Editing a nanobody against a bacterial dehydratase

The target is a 3-hydroxyacyl-ACP dehydratase from Bacteroidota, or possibly one domain of it: MIDEIISANEQQTTSSFLISQENIFVANGVFTEPGLIENMAQTAAAGTGYKAALENTAPPVGFIGQVKQLNISQLPKVGDTLQTTITNIQQVMNAFIVKGTILCAGQEIASAEYKIFLQEN

The starting binder is a nanobody: QGQLVESGGGLVQPGGSLRLSCADAGSGFGMSTLAWYRQAPGKERELVARIYIAGFTHYADFVKGRFTISRDNAKSTLYLQMNSLKPEDTAMYYCARTRFTYLGPPDYWGQGTRVTVSA

A model of the two together, with the target as the first chain:
Amino acid sequence: MIDEIISANEQQTTSSFLISQENIFVANGVFTEPGLIENMAQTAAAGTGYKAALENTAPPVGFIGQVKQLNISQLPKVGDTLQTTITNIQQVMNAFIVKGTILCAGQEIASAEYKIFLQEN
Amino acid sequence: QGQLVESGGGLVQPGGSLRLSCADAGSGFGMSTLAWYRQAPGKERELVARIYIAGFTHYADFVKGRFTISRDNAKSTLYLQMNSLKPEDTAMYYCARTRFTYLGPPDYWGQGTRVTVSA
Repeated sequence: MIDEIISANEQQTTSSFLISQENIFVANGVFTEPGLIENMAQTAAAGTGYKAALENTAPPVGFIGQVKQLNISQLPKVGDTLQTTITNIQQVMNAFIVKGTILCAGQEIASAEYKIFLQEN
Repeated sequence: QGQLVESGGGLVQPGGSLRLSCADAGSGFGMSTLAWYRQAPGKERELVARIYIAGFTHYADFVKGRFTISRDNAKSTLYLQMNSLKPEDTAMYYCARTRFTYLGPPDYWGQGTRVTVSA
């Protein structure tokens, strides 16, 4: 559900994804709400793995809890390329609040807030 | 490097049920796409069900509502509830992890658990 990580640092992870007709989240040439949710979730997961690889450490054990404040202004279509940014907002103990934002052709088309729980050591 | 360990296979009569479990002893599942695959003797491995990071699911056409994939993030365990089993479901069942950036076959597999459906 993502093709590559464009950039990643302590605060942000950005991914790129080309929507193909064969994608299971496509219906009638349109990439659906579940697909947008999964795209942001996979960008968040990729960011944690990328950081662990840079630090030569094991990937963190964790899971995505709740998705809140989902806003979708437009559903993109087959052939569109999504640029998705996950931004760290807040950390309280082992819980992270992140914001996902999806751009299509430079325009924000969706956003959501994710709560990520990392398993304590 | 985690290790995927399947359990719950066995011998069951047609129409019966089994629940397969898969544990990841090392790395946990919550940030990976997970799947069940199966391989019958003399056939290629085939997808049974997949569960995505956000919880969305996909089932092969032959499942027809008989199986349910689920995950328990607190226990780092993947499940496959198999109901209304048929002799055609006889196979080795594998738990698999798919890299989040890879759309092809899974890149990490368990050793499998055997399911036999016969009278």

Numbering runs sequentially along each chain, not by an antibody scheme. All structures and changes in binding here are computed, not measured.

The site is largely hydrophobic, and the binder's three variable loops, CDR1 to CDR3, share it unevenly. In CDR1, Gly30 makes a backbone hydrogen bond with target Gly62, and Met31 lies against target Ala45, Thr48, Gly62 and Phe63. In CDR2, the backbones of Ile53 and Ala54 hydrogen-bond to target Glu38, while the binder's Tyr52, Phe56 and His58 together cover target Ile24, Phe25, Pro34 and Ile37. CDR3 offers only Phe100, against target Ala46. Each variant is made from the best design so far, called the template.

The thing to know about Ala54 to Leu with Arg99 to Gln is that the pair is predicted to weaken the interaction. Ala54 sits against target Glu38, while Arg99, in CDR3, has no steady partner. The variant cannot be placed reliably on the target, so the cause is unclear.

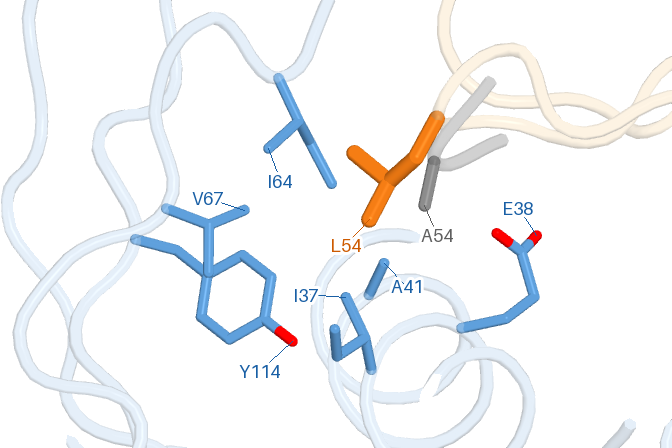
Ala54 to Leu, with the old side chain gray, the new one orange, and target residues including Glu38, Ala41 and Ile64 blue. These views use one predicted model apiece and draw its polar contacts as dashes; the text follows the consensus of the predictions, so the two can differ.

Against the target, combining Ala54 to Ser, Phe56 to His and His58 to Trp makes for a worse predicted binder. No dependable pose emerges. Histidine may be too polar for target Phe25, Pro34 and Ile37, but any of these CDR2 edits could be responsible.

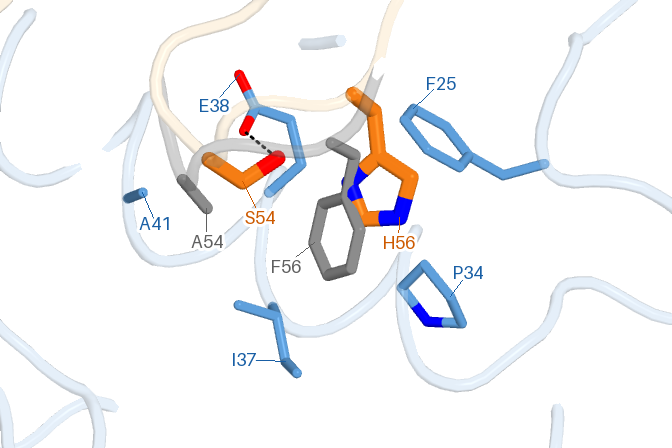
Phe56 to His and Ala54 to Ser, near target Phe25, Pro34 and Glu38.

With Ala54 to Leu, Thr57 to Ile and Tyr102 to Phe in place, the binder is predicted to fall far short of the template. Neither Thr57 in CDR2 nor Tyr102 in CDR3 has a steady contact to lose, and the variant's uncertain pose offers no explanation.

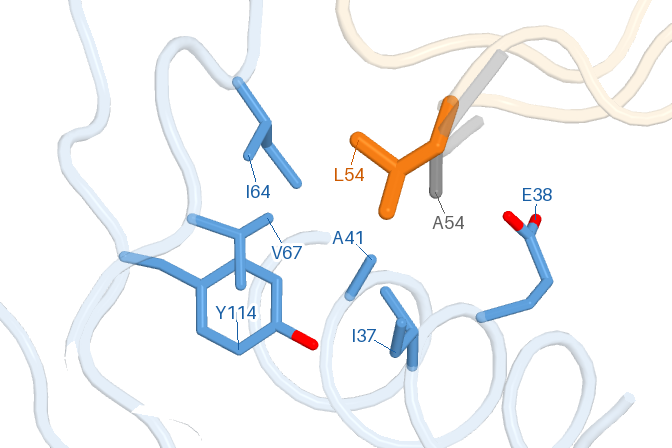
Ala54 to Leu, near target Ile37, Glu38 and Ala41.

The variant with just Ala54 to Leu and Tyr102 to Phe is expected to be much less able to bind. It too lacks a trustworthy pose, so the previous setback does not require Ile57.

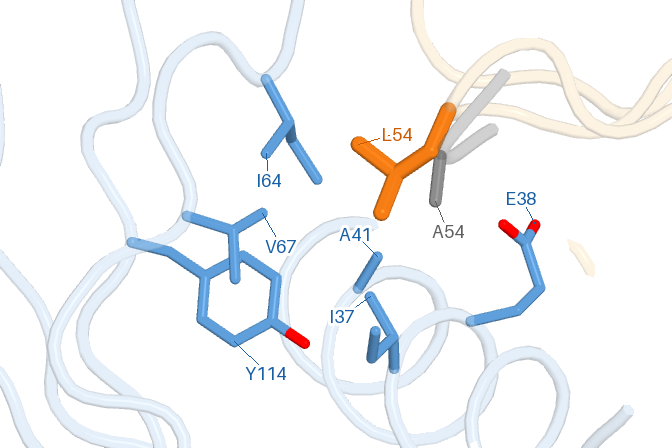
Ala54 to Leu, with target Ile64, Val67 and Tyr114.

Between the template and the variant with Met31 to Val and Phe56 to His, the better predicted binder is the template, by far. The new pose is unresolved. Valine may not reach across methionine's patch around target Ala45 and Phe63, and histidine again makes position 56 more polar.

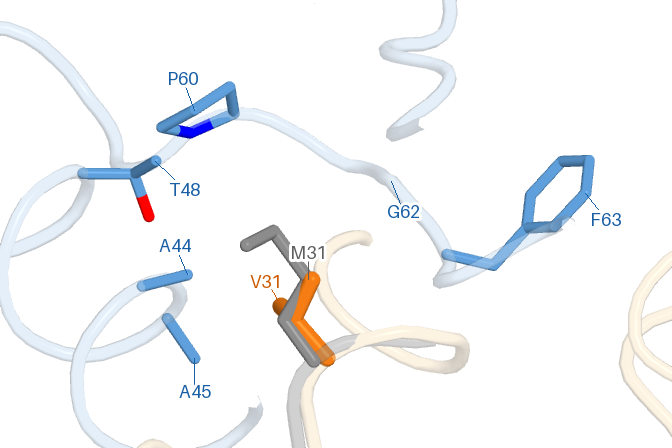
Met31 to Val, near target Ala45, Thr48 and Phe63.

Ala54 to Leu, Tyr102 to Phe and Pro106 to Lys add up to a predicted improvement. The pose shifts. Leu54 keeps the backbone bond to target Glu38 and reaches target Ala41 and Ile64, while Phe102 finds target Ile5 and Tyr50. Binder Phe100 leaves target Ala46 for Asp3 and Glu4, and binder Tyr52 gains target Met1.

Only Pro106 to Lys separates this variant from the earlier double edit, so it makes the difference in this background, though neither residue steadily touches the target. Removing proline's backbone constraint may let CDR3 settle differently. This variant becomes the template.

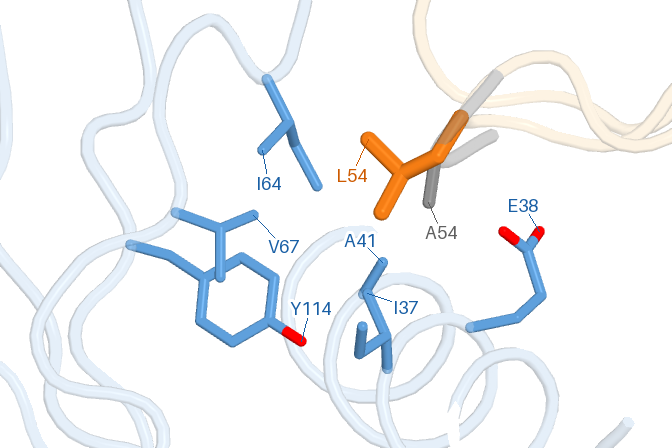
Ala54 to Leu, beside target Glu38, Ala41 and Ile64.

The thing to know about Leu54 to Arg, Phe56 to Trp and Phe102 to Val is that together they greatly weaken predicted binding. No reliable pose remains. Arginine's charge may be unwelcome beside target Ala41 and Ile64, but the other edits also resize side chains at the interface.

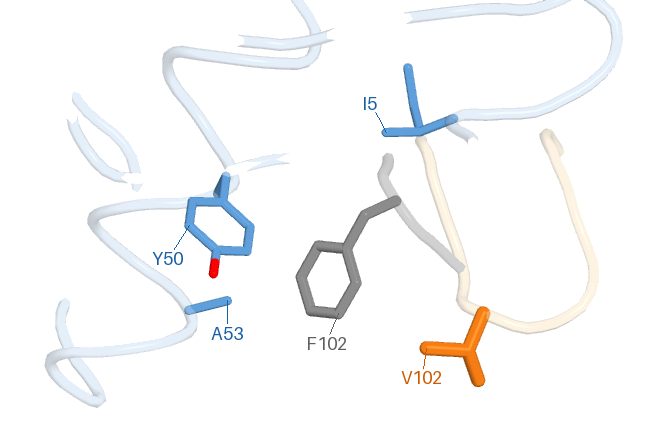
Phe102 to Val, laid onto the template's pose near target Ile5, Tyr50 and Ala53.

Leu54 to Ile with Phe100 to Met makes for an essentially unchanged binder in the prediction. Ile54 keeps the bond to target Glu38 but leans on target Ile37. Of the target stretch from Ile2 to Ile5 that Phe100 covers, Met100 retains only Ile2. The template stays.

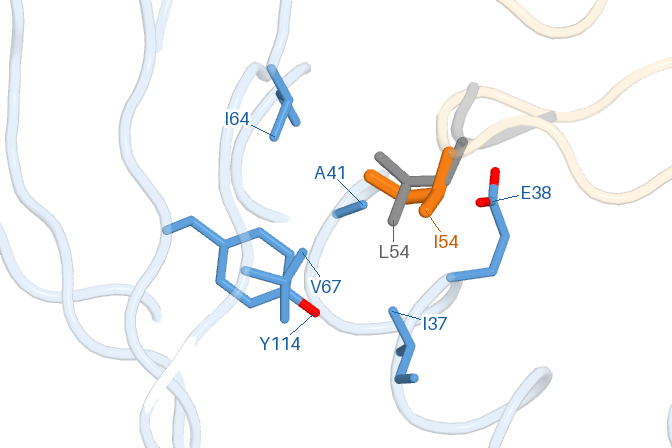
Leu54 to Ile, near target Ile37, Glu38 and Ala41.

With Ser27 to Asn in place, the binder roughly matches the template in computed binding. This CDR1 position trades a hydrogen bond to the backbone of target Pro59 for contact with target Val61, apparently an even exchange. The edit is not kept.

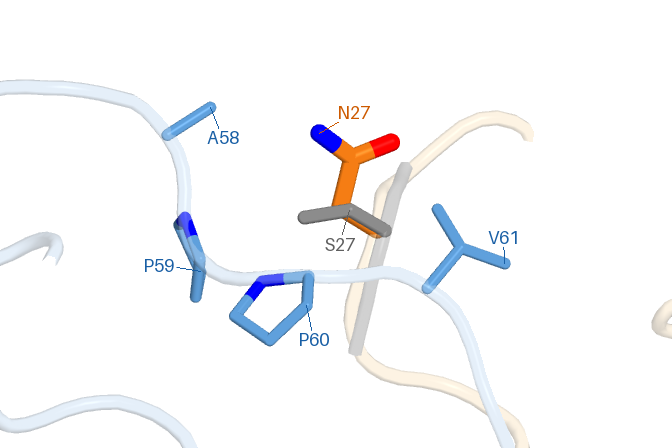
Ser27 to Asn, beside target Pro59 and Val61.

The variant with Phe100 to Trp and Thr101 to Val is expected to bind about as well as the template. Trp100 keeps target Ile2 through Ile5 and adds Ala46, while position 101 loses a glancing touch on target Ile5. The larger ring brings no evident benefit, and neither edit is kept.

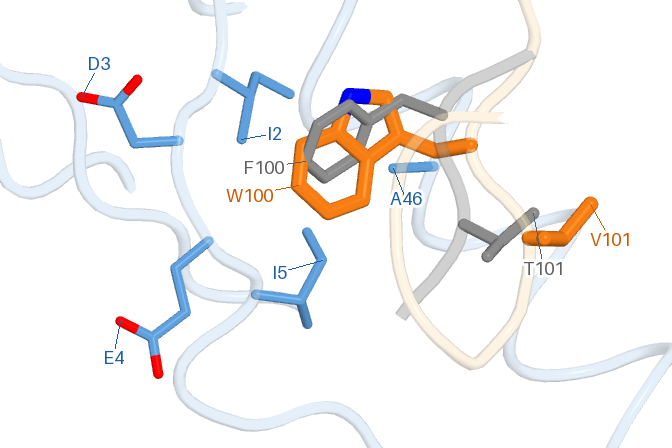
Phe100 to Trp and Thr101 to Val, near target Ile2, Ile5 and Ala46.

Between the template and the variant with Tyr52 to Asn and Thr57 to Lys, the prediction strongly prefers the template. Tyr52 spans target Met1, Ile24, Phe25 and Glu38, which a small amide probably cannot do. The variant has no clear pose, however, and Lys57 may contribute.

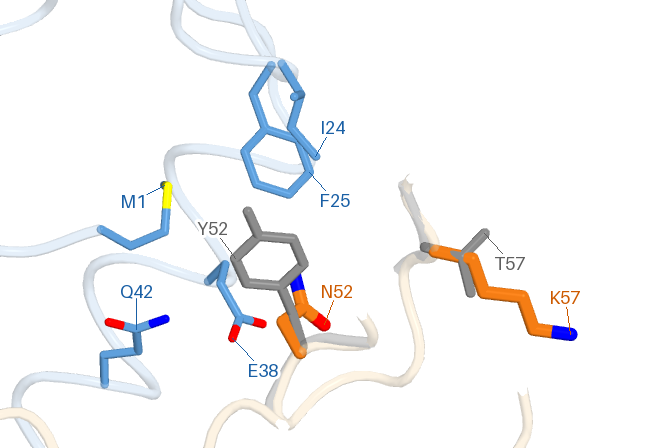
Tyr52 to Asn and Thr57 to Lys, laid onto the template's pose near target Ile24, Phe25 and Glu38.

Phe100 to Leu is a predicted impairment. Leucine keeps target Ile2 and gains Ala46, but gives up target Asp3, Glu4 and Ile5. Lost contact alone is a poor explanation, since the Met100 variant sheds the same partners and holds level. Leucine's branched shape may fit less easily.

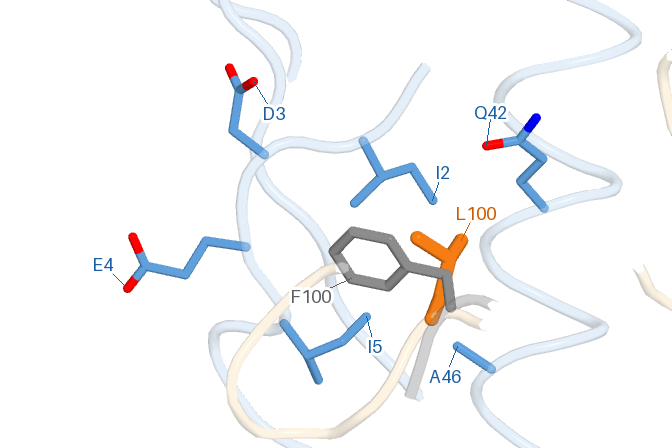
Phe100 to Leu, near target Ile2, Ile5 and Ala46.

The thing to know about Leu54 to His with His58 to Leu is that the pair sharply weakens the modelled interaction. The pose becomes uncertain. A polar ring may suit target Ala41 and Ile64 poorly, though disturbing His58's contact with target Ile24 could also matter.

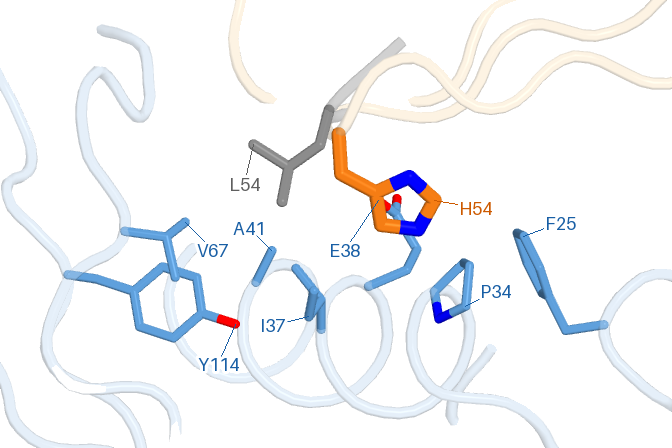
Leu54 to His, laid onto the template's pose near target Ile37, Glu38 and Ala41.

Against the target, Phe100 to His with Asp107 to Glu makes for a better predicted binder. His100 stays beside target Ile2, releases Asp3 through Ile5, and hydrogen-bonds to target Gln42, which a phenyl ring cannot do. That bond is a plausible cause, although Glu107, with no steady contact, could act indirectly. Both edits enter the template.

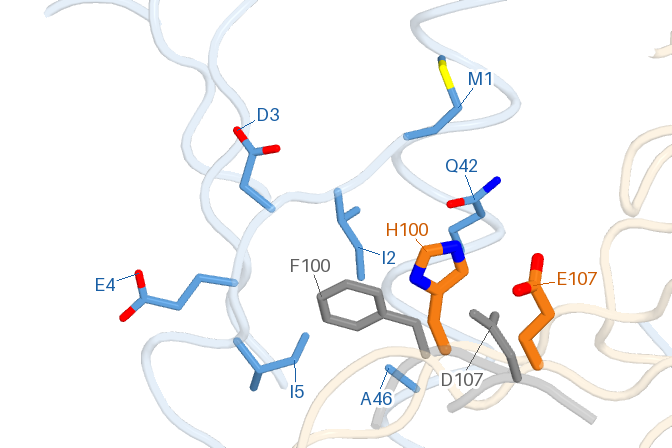
Phe100 to His and Asp107 to Glu, with target Ile2, Gln42 and Ala46.

With Ile53 to Lys and Arg99 to Ser in place, the binder is predicted to underperform the template badly. Ile53 nestles against target Ala41, Gln42 and Ile64, and Arg99 by now hydrogen-bonds to target Thr48. Burying lysine's charge is probably costly, but there is no convincing pose to confirm this.

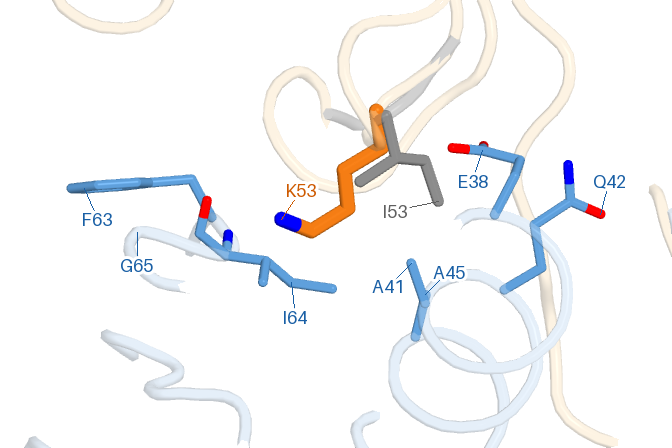
Ile53 to Lys, laid onto the template's pose near target Ala41, Gln42 and Ile64.

The Arg99 to Gln variant is expected to be better able to bind. It gives up the bond to target Thr48 and only grazes target Pro59. Meanwhile, binder His100 gains target Ala46 and binder Phe102 loses target Ile5. These contacts do not readily explain the gain. The edit, earlier part of a losing pair, joins the template.

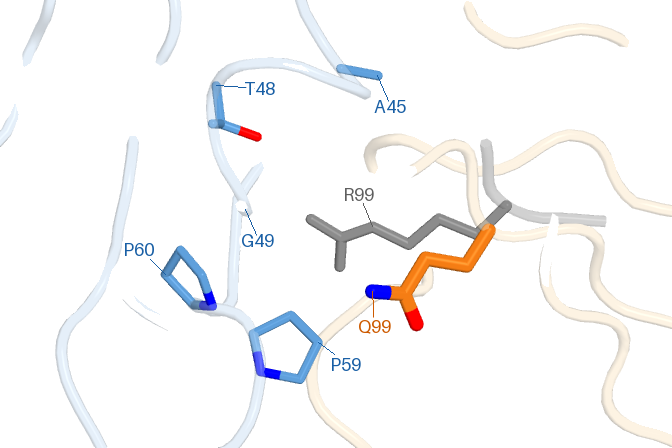
Arg99 to Gln, near target Thr48 and Pro59.

Between the template and the variant with Gly26 to Ile and Ser27 to Thr, the better predicted binder is the template. Position 26 has no steady contact either way, position 27 loses its light touch on target Pro59 through Gly62, and the binder's framework Asn73 leaves target Phe63. Two branched residues may constrain CDR1 awkwardly.

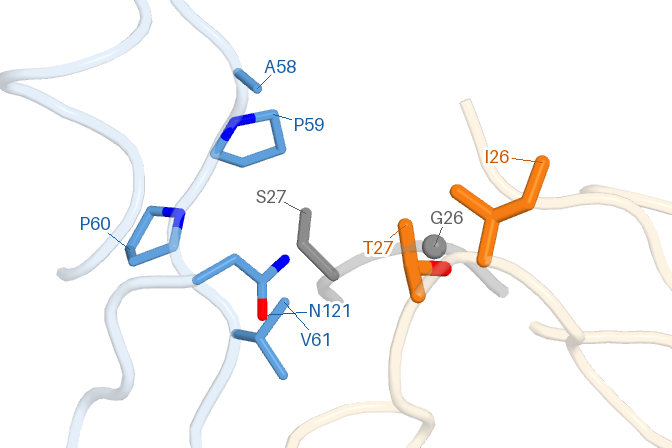
Gly26 to Ile and Ser27 to Thr, near target Pro59, Pro60 and Val61.

Phe56 to Met with Phe102 to Val is a predicted improvement. Met56 keeps target Phe25 and Pro34 but releases Ile37. Position 102 loses target Ala53 and a backbone bond to target Ala46, and now sits among target Ile5, Ala8, Ala46 and Tyr50. Binder Leu103 picks up target Ala53, binder Tyr52 regains target Met1, and binder Leu54 loses its bond to target Glu38. Better hydrophobic packing may outweigh the lost bonds, though neither edit is isolated. Both are kept.

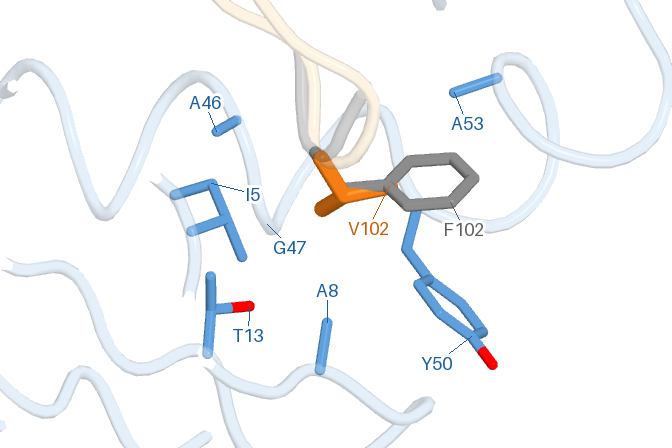
Phe102 to Val, among target Ile5, Ala8, Ala46 and Tyr50.

This last variant is the best overall, with a confidently modelled interface and far better predicted binding than the start. It carries Ala54 to Leu, Phe56 to Met, Arg99 to Gln, Phe100 to His, Tyr102 to Val, Pro106 to Lys and Asp107 to Glu.

Its sequence is: QGQLVESGGGLVQPGGSLRLSCADAGSGFGMSTLAWYRQAPGKERELVARIYILGMTHYADFVKGRFTISRDNAKSTLYLQMNSLKPEDTAMYYCARTQHTVLGPKEYWGQGTRVTVSA

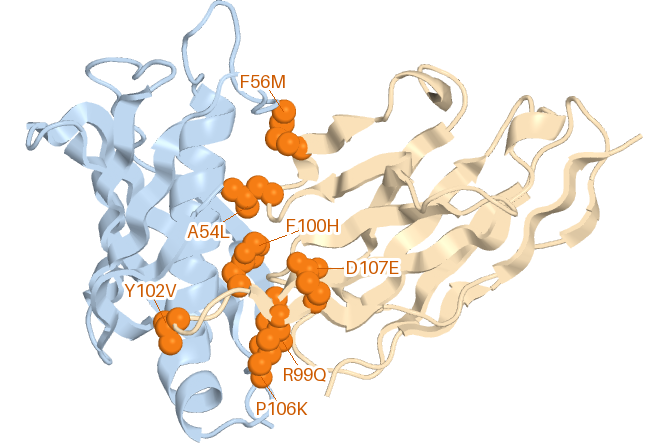
The final complex, with the target pale blue, the binder pale orange, and side chains that differ from the start as orange spheres.

The predictions favor a binder with a hydrophobic center. Met31 reaches target Ala45, Phe63 and Ile64, aromatic Tyr52 covers target Ile24 and Phe25, and Ile53 holds target Glu38 through its backbone. Position 54 accepts leucine or isoleucine once Lys106 is present, and position 56 suits a nonpolar side chain against target Phe25 and Pro34.

In CDR3, they favor glutamine over arginine at 99, histidine at 100 beside target Gln42, and a compact hydrophobic residue at 102 between target Ile5 and Tyr50, though the last two arrive with partner edits. Lysine is preferred to proline at 106, and in the final model it hydrogen-bonds to target Asn56.

They disfavor shrinking binder positions 31 and 52, putting charge or polarity at 53, 54 or 56, and placing branched residues at 26 and 27, all warnings drawn from combined edits. Leucine at 100 is disfavored on its own.